User: The target is the ferrous-iron efflux pump FieF from Sporotomaculum syntrophicum, or possibly one domain of it: MVALLIVKEAGDLCRNAFDYLLDSKLTDTEEAKIIAVIEKHGDKFKGFHKLKTRKSGNMRHIDFHITVDPYTTALELHEITGCLKKAMWEEFQNTRVNIHVDPVGEEDQ

The starting nanobody, numbered sequentially along its chain, is: QVQLVESGGGLVQPGGSLRLSCAASGSISKYNPRGWYRQAPGKQRELVAHILYAGNALYADSVKGRFTISRDNAKNTVYLQMNSLKPEDTAVYYCNENRYFNANELVDYEGEYASWGQGTQVTVSS

Computed backbone of the complex, before any changes:
Amino acid sequence: MVALLIVKEAGDLCRNAFDYLLDSKLTDTEEAKIIAVIEKHGDKFKGFHKLKTRKSGNMRHIDFHITVDPYTTALELHEITGCLKKAMWEEFQNTRVNIHVDPVGEEDQ
Amino acid sequence: QVQLVESGGGLVQPGGSLRLSCAASGSISKYNPRGWYRQAPGKQRELVAHILYAGNALYADSVKGRFTISRDNAKNTVYLQMNSLKPEDTAVYYCNENRYFNANELVDYEGEYASWGQGTQVTVSS
Repeated sequence: MVALLIVKEAGDLCRNAFDYLLDSKLTDTEEAKIIAVIEKHGDKFKGFHKLKTRKSGNMRHIDFHITVDPYTTALELHEITGCLKKAMWEEFQNTRVNIHVDPVGEEDQ
Repeated sequence: QVQLVESGGGLVQPGGSLRLSCAASGSISKYNPRGWYRQAPGKQRELVAHILYAGNALYADSVKGRFTISRDNAKNTVYLQMNSLKPEDTAVYYCNENRYFNANELVDYEGEYASWGQGTQVTVSS
């Protein structure tokens, strides 16, 4: 009885830890759609990385970095990120999108 | 460290077909674009094809319609199906992994943030 309870409690702790780190991710199908949206607009920036997704209730959280030319203006960045956010909102209802901008050579690796 | 291994090269007659494979192992960013390059004797290395994670592919004009690049993201492997081969396709073929791309143009980011394989020989002769 005690050994089975200990195994159950340890299993619950492991599951909860994975939920905070891994199991809160969107599905592979949803991530594929997200990446397709990002890449469809890939003539406007040089790359993307650090895609992180999670779902909390009915809200999707999508965080990623795009790499841009260092001389991209603030107006251009606003247009690029706005276009990406709008495209994500059209693909997914109830979505919060955070886009980080890194200049070429300054990507956090 | 990323390791890239090409396979599938060989000797083929004009009009024949080959399928190249490039398996990646080690610390690879799964979202990075993958590409195939070739270098014929006495010529500079040239970008042949490039493929994005979601499958968008771009080709050099010299191979468009004859070559097809594809990727299996689960296996971290990229393929180059080469049909209607010509003697001018004779070259050492290299695969690479790069962090930069352009979705609408075939852009060569050789020499910057790229990992390369050892190459596989393709020879097309009658």

Advisor: Every structure and every shift in binding discussed here comes from prediction, not measurement.

User: What does R99I/F101V/N102Y do in CDR3?

Advisor: It gives a much poorer predicted binder. In the starting design, the binder's Phe101 lies against target Gly42, Gly47 and Phe48 and forms a backbone hydrogen bond with Lys46, while Arg99 and Asn102 only graze the target. The variant cannot be placed reliably. Valine may be too small to replace the ring, but the three changes cannot be separated.

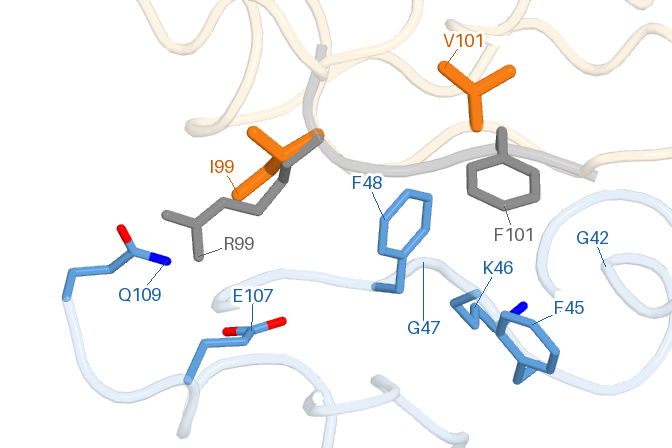
F101V and R99I are overlaid on the earlier pose near target Gly42, Lys46, Phe48 and Glu107, with old side chains gray, new ones orange and target residues blue. Each close-up shows one of several predicted models, with close polar atoms joined by dashes; the text goes by what most predictions agree on, which may be fewer bonds.

User: And R99Q/F101Y/D108P?

Advisor: This is predicted to be damaging, and the pose is uncertain. The binder loses Arg99's positive charge near target Glu107, adds a hydroxyl to the ring at 101, and takes a loop-stiffening proline in place of its own Asp108, which has no regular contact. Any of these could be responsible.

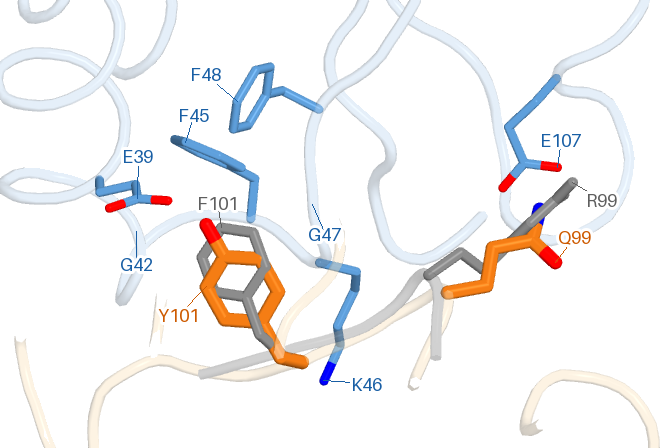
F101Y and R99Q are shown with target Glu39, Gly42, Lys46, Phe48 and Glu107.

User: What about Y113F, later in CDR3?

Advisor: It is predicted to be harmful. The binder's Tyr113 only brushes target Gly105, yet without its hydroxyl no dependable pose emerges. So faint a contact does not explain the loss.

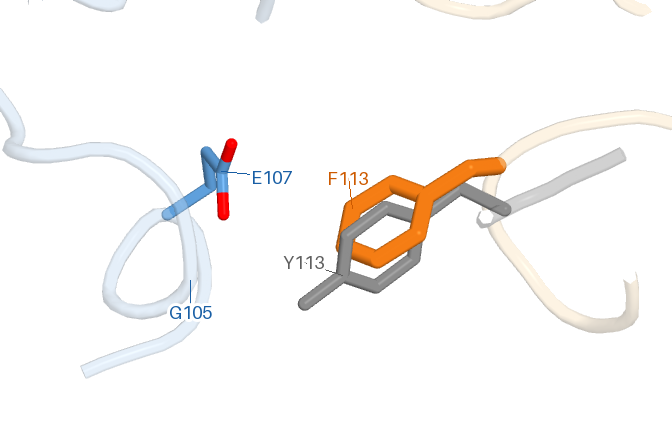
Y113F appears beside target Gly105 and Glu107.

User: How does G55A fare in CDR2?

Advisor: It is predicted to be tolerated, with no real gain, so the starting design remains the incumbent. The binder's Gly55 just reaches target Glu39, and alanine makes no lasting contact. Little seems to depend on that touch.

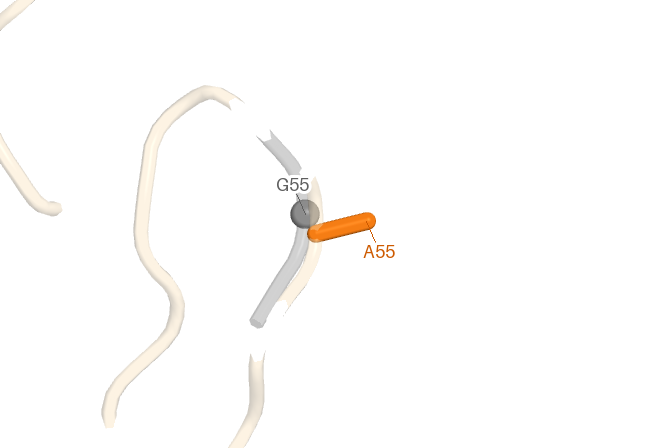
G55A is shown with no target residue close enough to draw.

User: What happens with Y100R in CDR3?

Advisor: Predicted binding is about level, and the change is not kept. The binder's Tyr100 rests against target Lys46, Thr67, Val104 and Glu107, and hydrogen bonds to Glu107. Arginine still lies along Lys46 and forms a salt bridge with Glu107. The charge pair plausibly makes up for the lost packing on Thr67 and Val104.

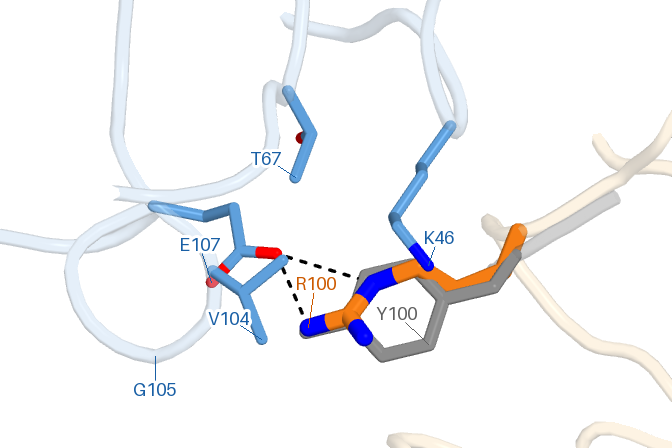
Y100R is shown among target Lys46, Thr67, Val104 and Glu107.

User: And A54G/R99N/N104G?

Advisor: That design is a poorer predicted binder, with no trustworthy pose. In the incumbent, Ala54 touches target Ala36 and makes a backbone hydrogen bond to Glu39, while Asn104 hydrogen bonds to target Asp43. The glycines remove both side chains and may loosen their loops, though losing Arg99's charge could also matter.

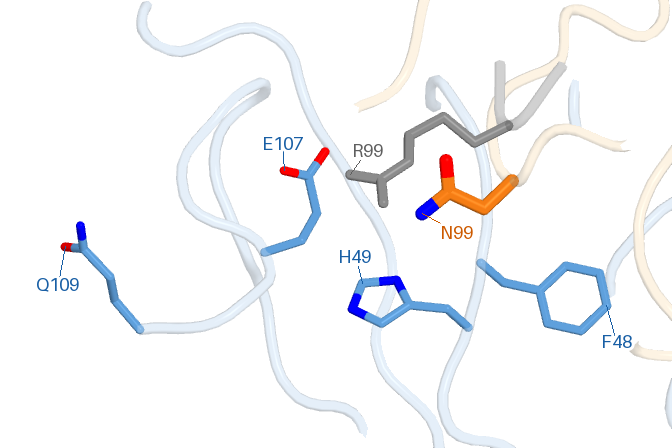
R99N is shown near target Phe48, His49 and Glu107.

User: What does L58N do in CDR2?

Advisor: It is predicted to be harmless but no better, so the incumbent stands. Neither leucine nor asparagine holds a contact with the target here. Elsewhere, the binder's Asn104 stops packing against target Asp43, at no evident cost.

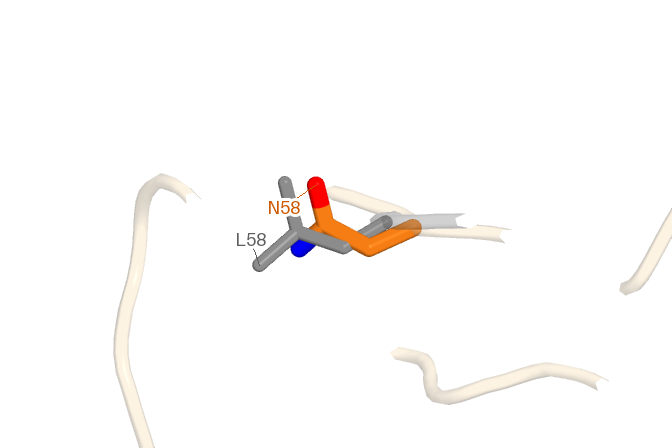
L58N is shown without any target residue in range.

User: How about Y31S in CDR1?

Advisor: The change is predicted to be severely damaging. The binder's Tyr31 covers target Ile35 and Phe48, a hydrophobic patch where a helix meets a strand. With serine, the complex has no reliable arrangement. A small polar side chain probably leaves that patch uncovered.

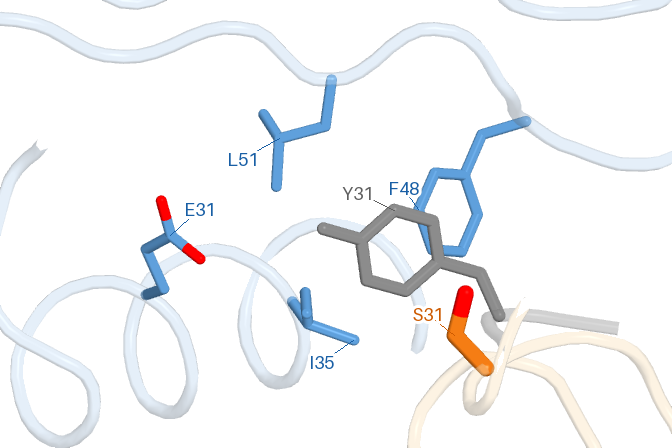
Y31S is laid onto the earlier pose beside target Glu31, Ile35, Phe48 and Leu51.

User: What comes of Y31F/Y53W/Y100H?

Advisor: It is a far poorer predicted binder. All three binder tyrosines sit in the interface: Tyr31 on target Ile35 and Phe48, Tyr53 on Ile35 with a backbone hydrogen bond to Glu39, and Tyr100 bonded to Glu107. The replacements are all aromatic, yet the pose becomes uncertain. Aromatic character alone appears insufficient at one or more of these positions.

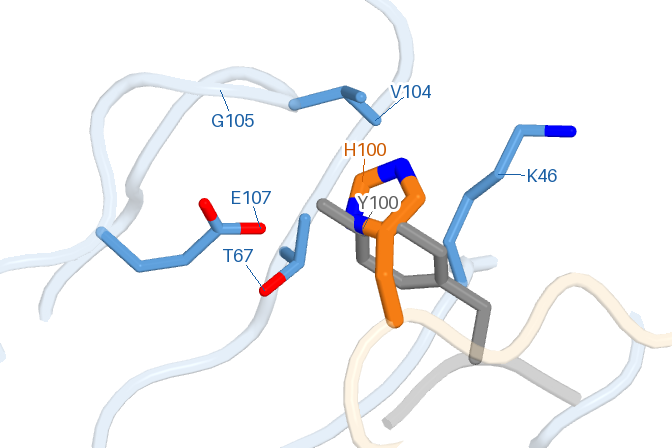
Y100H is overlaid on the earlier pose near target Lys46, Thr67, Val104 and Glu107.

User: And G55M/Y100D/F101W?

Advisor: Together they are predicted to be very harmful, and no convincing complex results. Aspartate would put a negative charge where the binder's Tyr100 bonds to the acidic target Glu107. Tryptophan may crowd Phe101's seat on target Gly42, Gly47 and Phe48, and methionine adds bulk near Glu39. These are possibilities, since no single change is isolated.

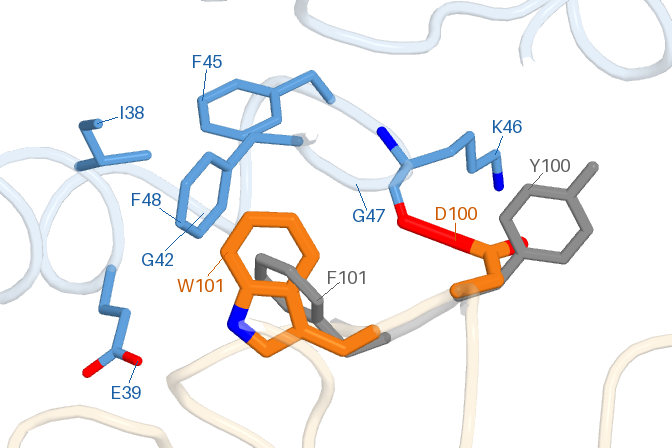
F101W and Y100D are shown with target Glu39, Gly42, Lys46 and Phe48.

User: What does Y100H do by itself?

Advisor: Alone, it makes a much poorer predicted binder, without a dependable pose. Histidine is shorter than tyrosine or arginine and mostly uncharged, so it may fail to lie along target Lys46 and still reach Glu107. This change could account for the result of Y31F/Y53W/Y100H, leaving the effects of the other two unknown.

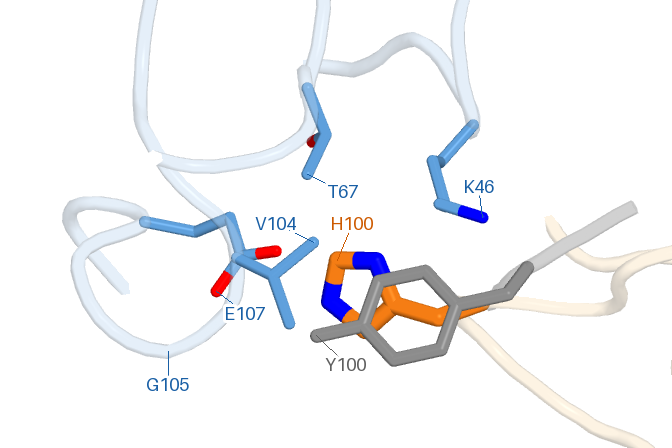
Y100H is placed on the earlier pose among target Lys46, Thr67, Val104 and Glu107.

User: And Y100S?

Advisor: Serine is predicted to be damaging, though less so than histidine. It keeps a hydroxyl but is probably too short to reach target Glu107 or cover Lys46, Thr67 and Val104. With both poses uncertain, contacts cannot say why it fares better than histidine.

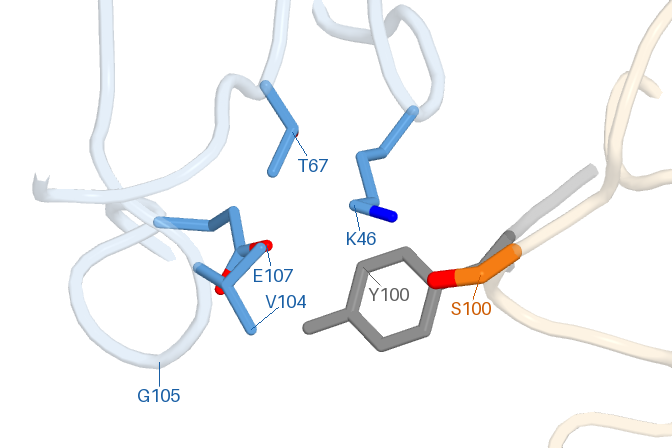
Y100S is overlaid on the earlier pose beside target Lys46, Thr67, Val104 and Glu107.

User: What about S29F in CDR1?

Advisor: It is predicted to be advantageous, and this design becomes the incumbent. The binder's Ser29 has no consistent contact, whereas phenylalanine settles against target Phe48 and His49. The ring likely buries more surface by extending the patch that Tyr31 already covers.

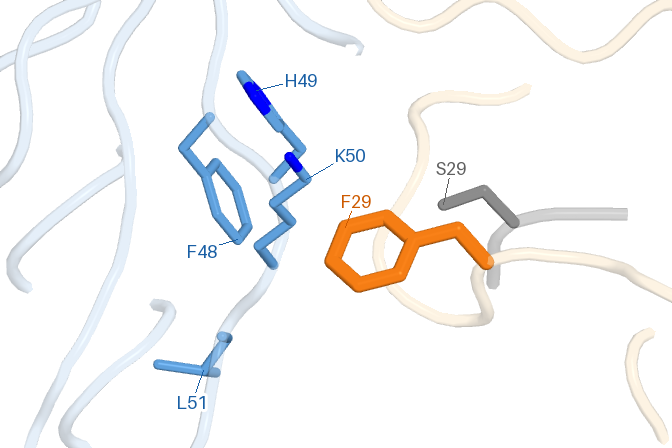
S29F is shown against target Phe48, His49, Lys50 and Leu51.

User: How does Y100F/F101Y/G111D fare on that background?

Advisor: It is a poorer predicted binder than the incumbent. The binder's Phe100 keeps target Lys46 and Val104 but loses Thr67 and, lacking a hydroxyl, the hydrogen bond to Glu107. Tyr101 retains the backbone bond to Lys46 and the contact with Gly47, but gives up Glu39, Gly42 and Phe48. Position 111 stays clear of the target. Either aromatic swap could explain the decline.

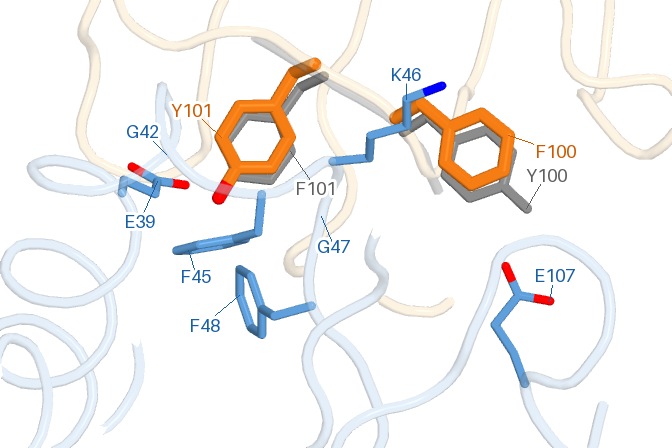
F101Y and Y100F are shown with target Glu39, Gly42, Lys46, Phe48 and Glu107.

User: What does I28T do in CDR1?

Advisor: The change is predicted to be helpful and joins S29F in the incumbent. Neither isoleucine nor threonine engages the target steadily, but the neighboring Phe29 now also reaches target Leu51. The benefit may be indirect, with threonine letting the loop seat that ring better.

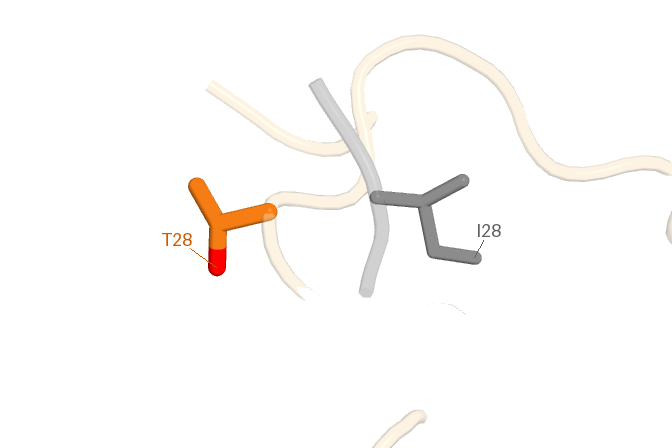
I28T is shown with no target residue near enough to include.

User: And F29L/Y53H/Y100F?

Advisor: The combination is predicted to be highly damaging, and its pose is unreliable. It removes the binder's Phe29 ring from the target stretch between Phe48 and Leu51, puts a smaller, more polar ring where Tyr53 meets target Ile35, and deletes the Tyr100 hydroxyl that serves Glu107. Their separate costs are unknown.

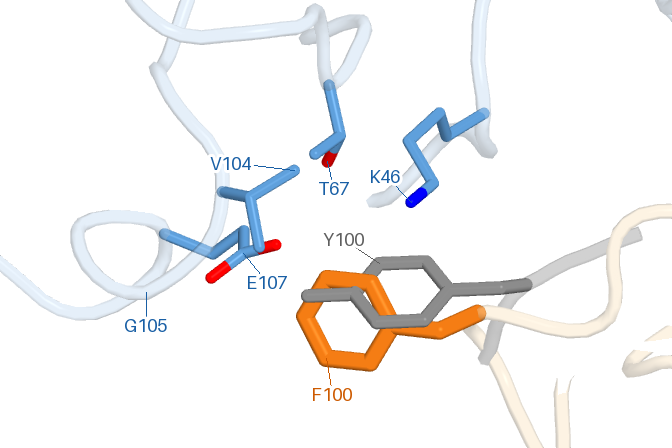
Y100F is laid onto the earlier pose near target Lys46, Thr67, Val104 and Glu107.

User: What happens with N32Y/N56K/L58N?

Advisor: This is a better predicted binder, and all three changes are carried forward. None of the old residues has a regular target contact. The binder's new Tyr32 lightly touches target Phe48 and His49, Lys56 and Asn58 remain off the interface, and Phe101 loses its contact with target Glu39. L58N alone was neutral earlier, which points toward the other two, but these small shifts do not settle the cause.

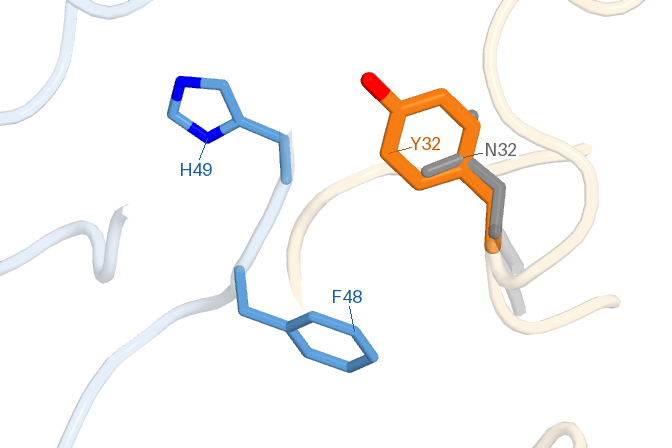
N32Y is shown beside target Phe48 and His49.

User: And F29I/L52H/A103Y?

Advisor: It is a far poorer predicted binder, so the incumbent stays. The binder's Ile29 loses Phe29's hold on target Phe48, His49 and Leu51. His52 meets target Glu39, as Leu52 does. Tyr103 touches Glu39, Lys40 and Gly42 but lacks Ala103's backbone hydrogen bond to Gly42.

Other binder residues shift too. Lys30 gains a salt bridge with target Glu31, Tyr31 trades its bond to Glu31 for one to the Lys50 backbone and touches His49, and Asn104 no longer packs against Asp43. The new contacts apparently cannot offset the losses, though no one change can be blamed.

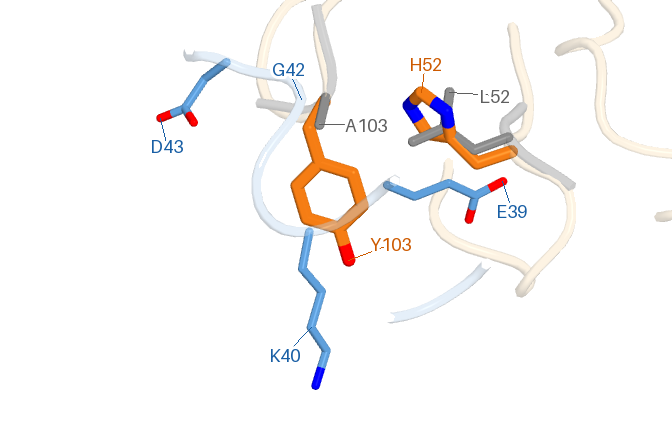
A103Y and L52H are shown with target Glu39, Lys40, Gly42 and Asp43.

User: Which design comes out best overall?

Advisor: The one carrying I28T/S29F/N32Y/N56K/L58N. It is a much better predicted binder than the start, although its modelled interface is only moderately confident.

Its sequence is: QVQLVESGGGLVQPGGSLRLSCAASGSTFKYYPRGWYRQAPGKQRELVAHILYAGKANYADSVKGRFTISRDNAKNTVYLQMNSLKPEDTAVYYCNENRYFNANELVDYEGEYASWGQGTQVTVSS

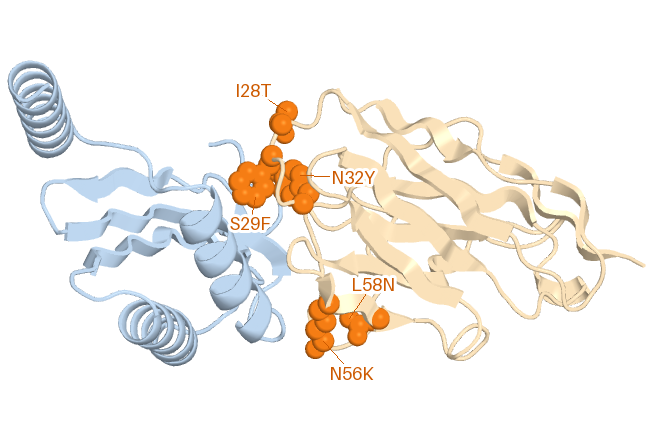
The whole final complex shows the target in pale blue and the binder in pale orange, with side chains that differ from the start as orange spheres.

User: What does this target want from a binder?

Advisor: The predictions favor aromatic cover over target Ile35, Phe48, His49 and Leu51, supplied in CDR1 by Phe29 and Tyr31. Threonine suits position 28, perhaps by helping to seat Phe29. In CDR2, every leading design keeps Leu52 against target Glu39, Tyr53 on Ile35 and Ala54 on Ala36, with backbone hydrogen bonds from the latter two to Glu39.

In CDR3, they favor a long side chain at 100 that lies along target Lys46 and offers Glu107 a hydrogen bond or positive charge, meaning tyrosine or arginine. In the best design, Arg99 forms salt bridges with target Glu107 and Asp108. Phe101 and Ala103 make backbone bonds to target Lys46 and Gly42, and Asn102 and Asn104 meet Asp43. The binder's Lys30 sits near the like-charged target Lys25, with unknown effect.

The predictions argue against serine at 31, histidine or serine at 100, and phenylalanine at 113. Replacing Phe29, Tyr53, Arg99 or Phe101 also goes with poorer predicted binding, though only in combined changes, so the case for keeping each is less certain.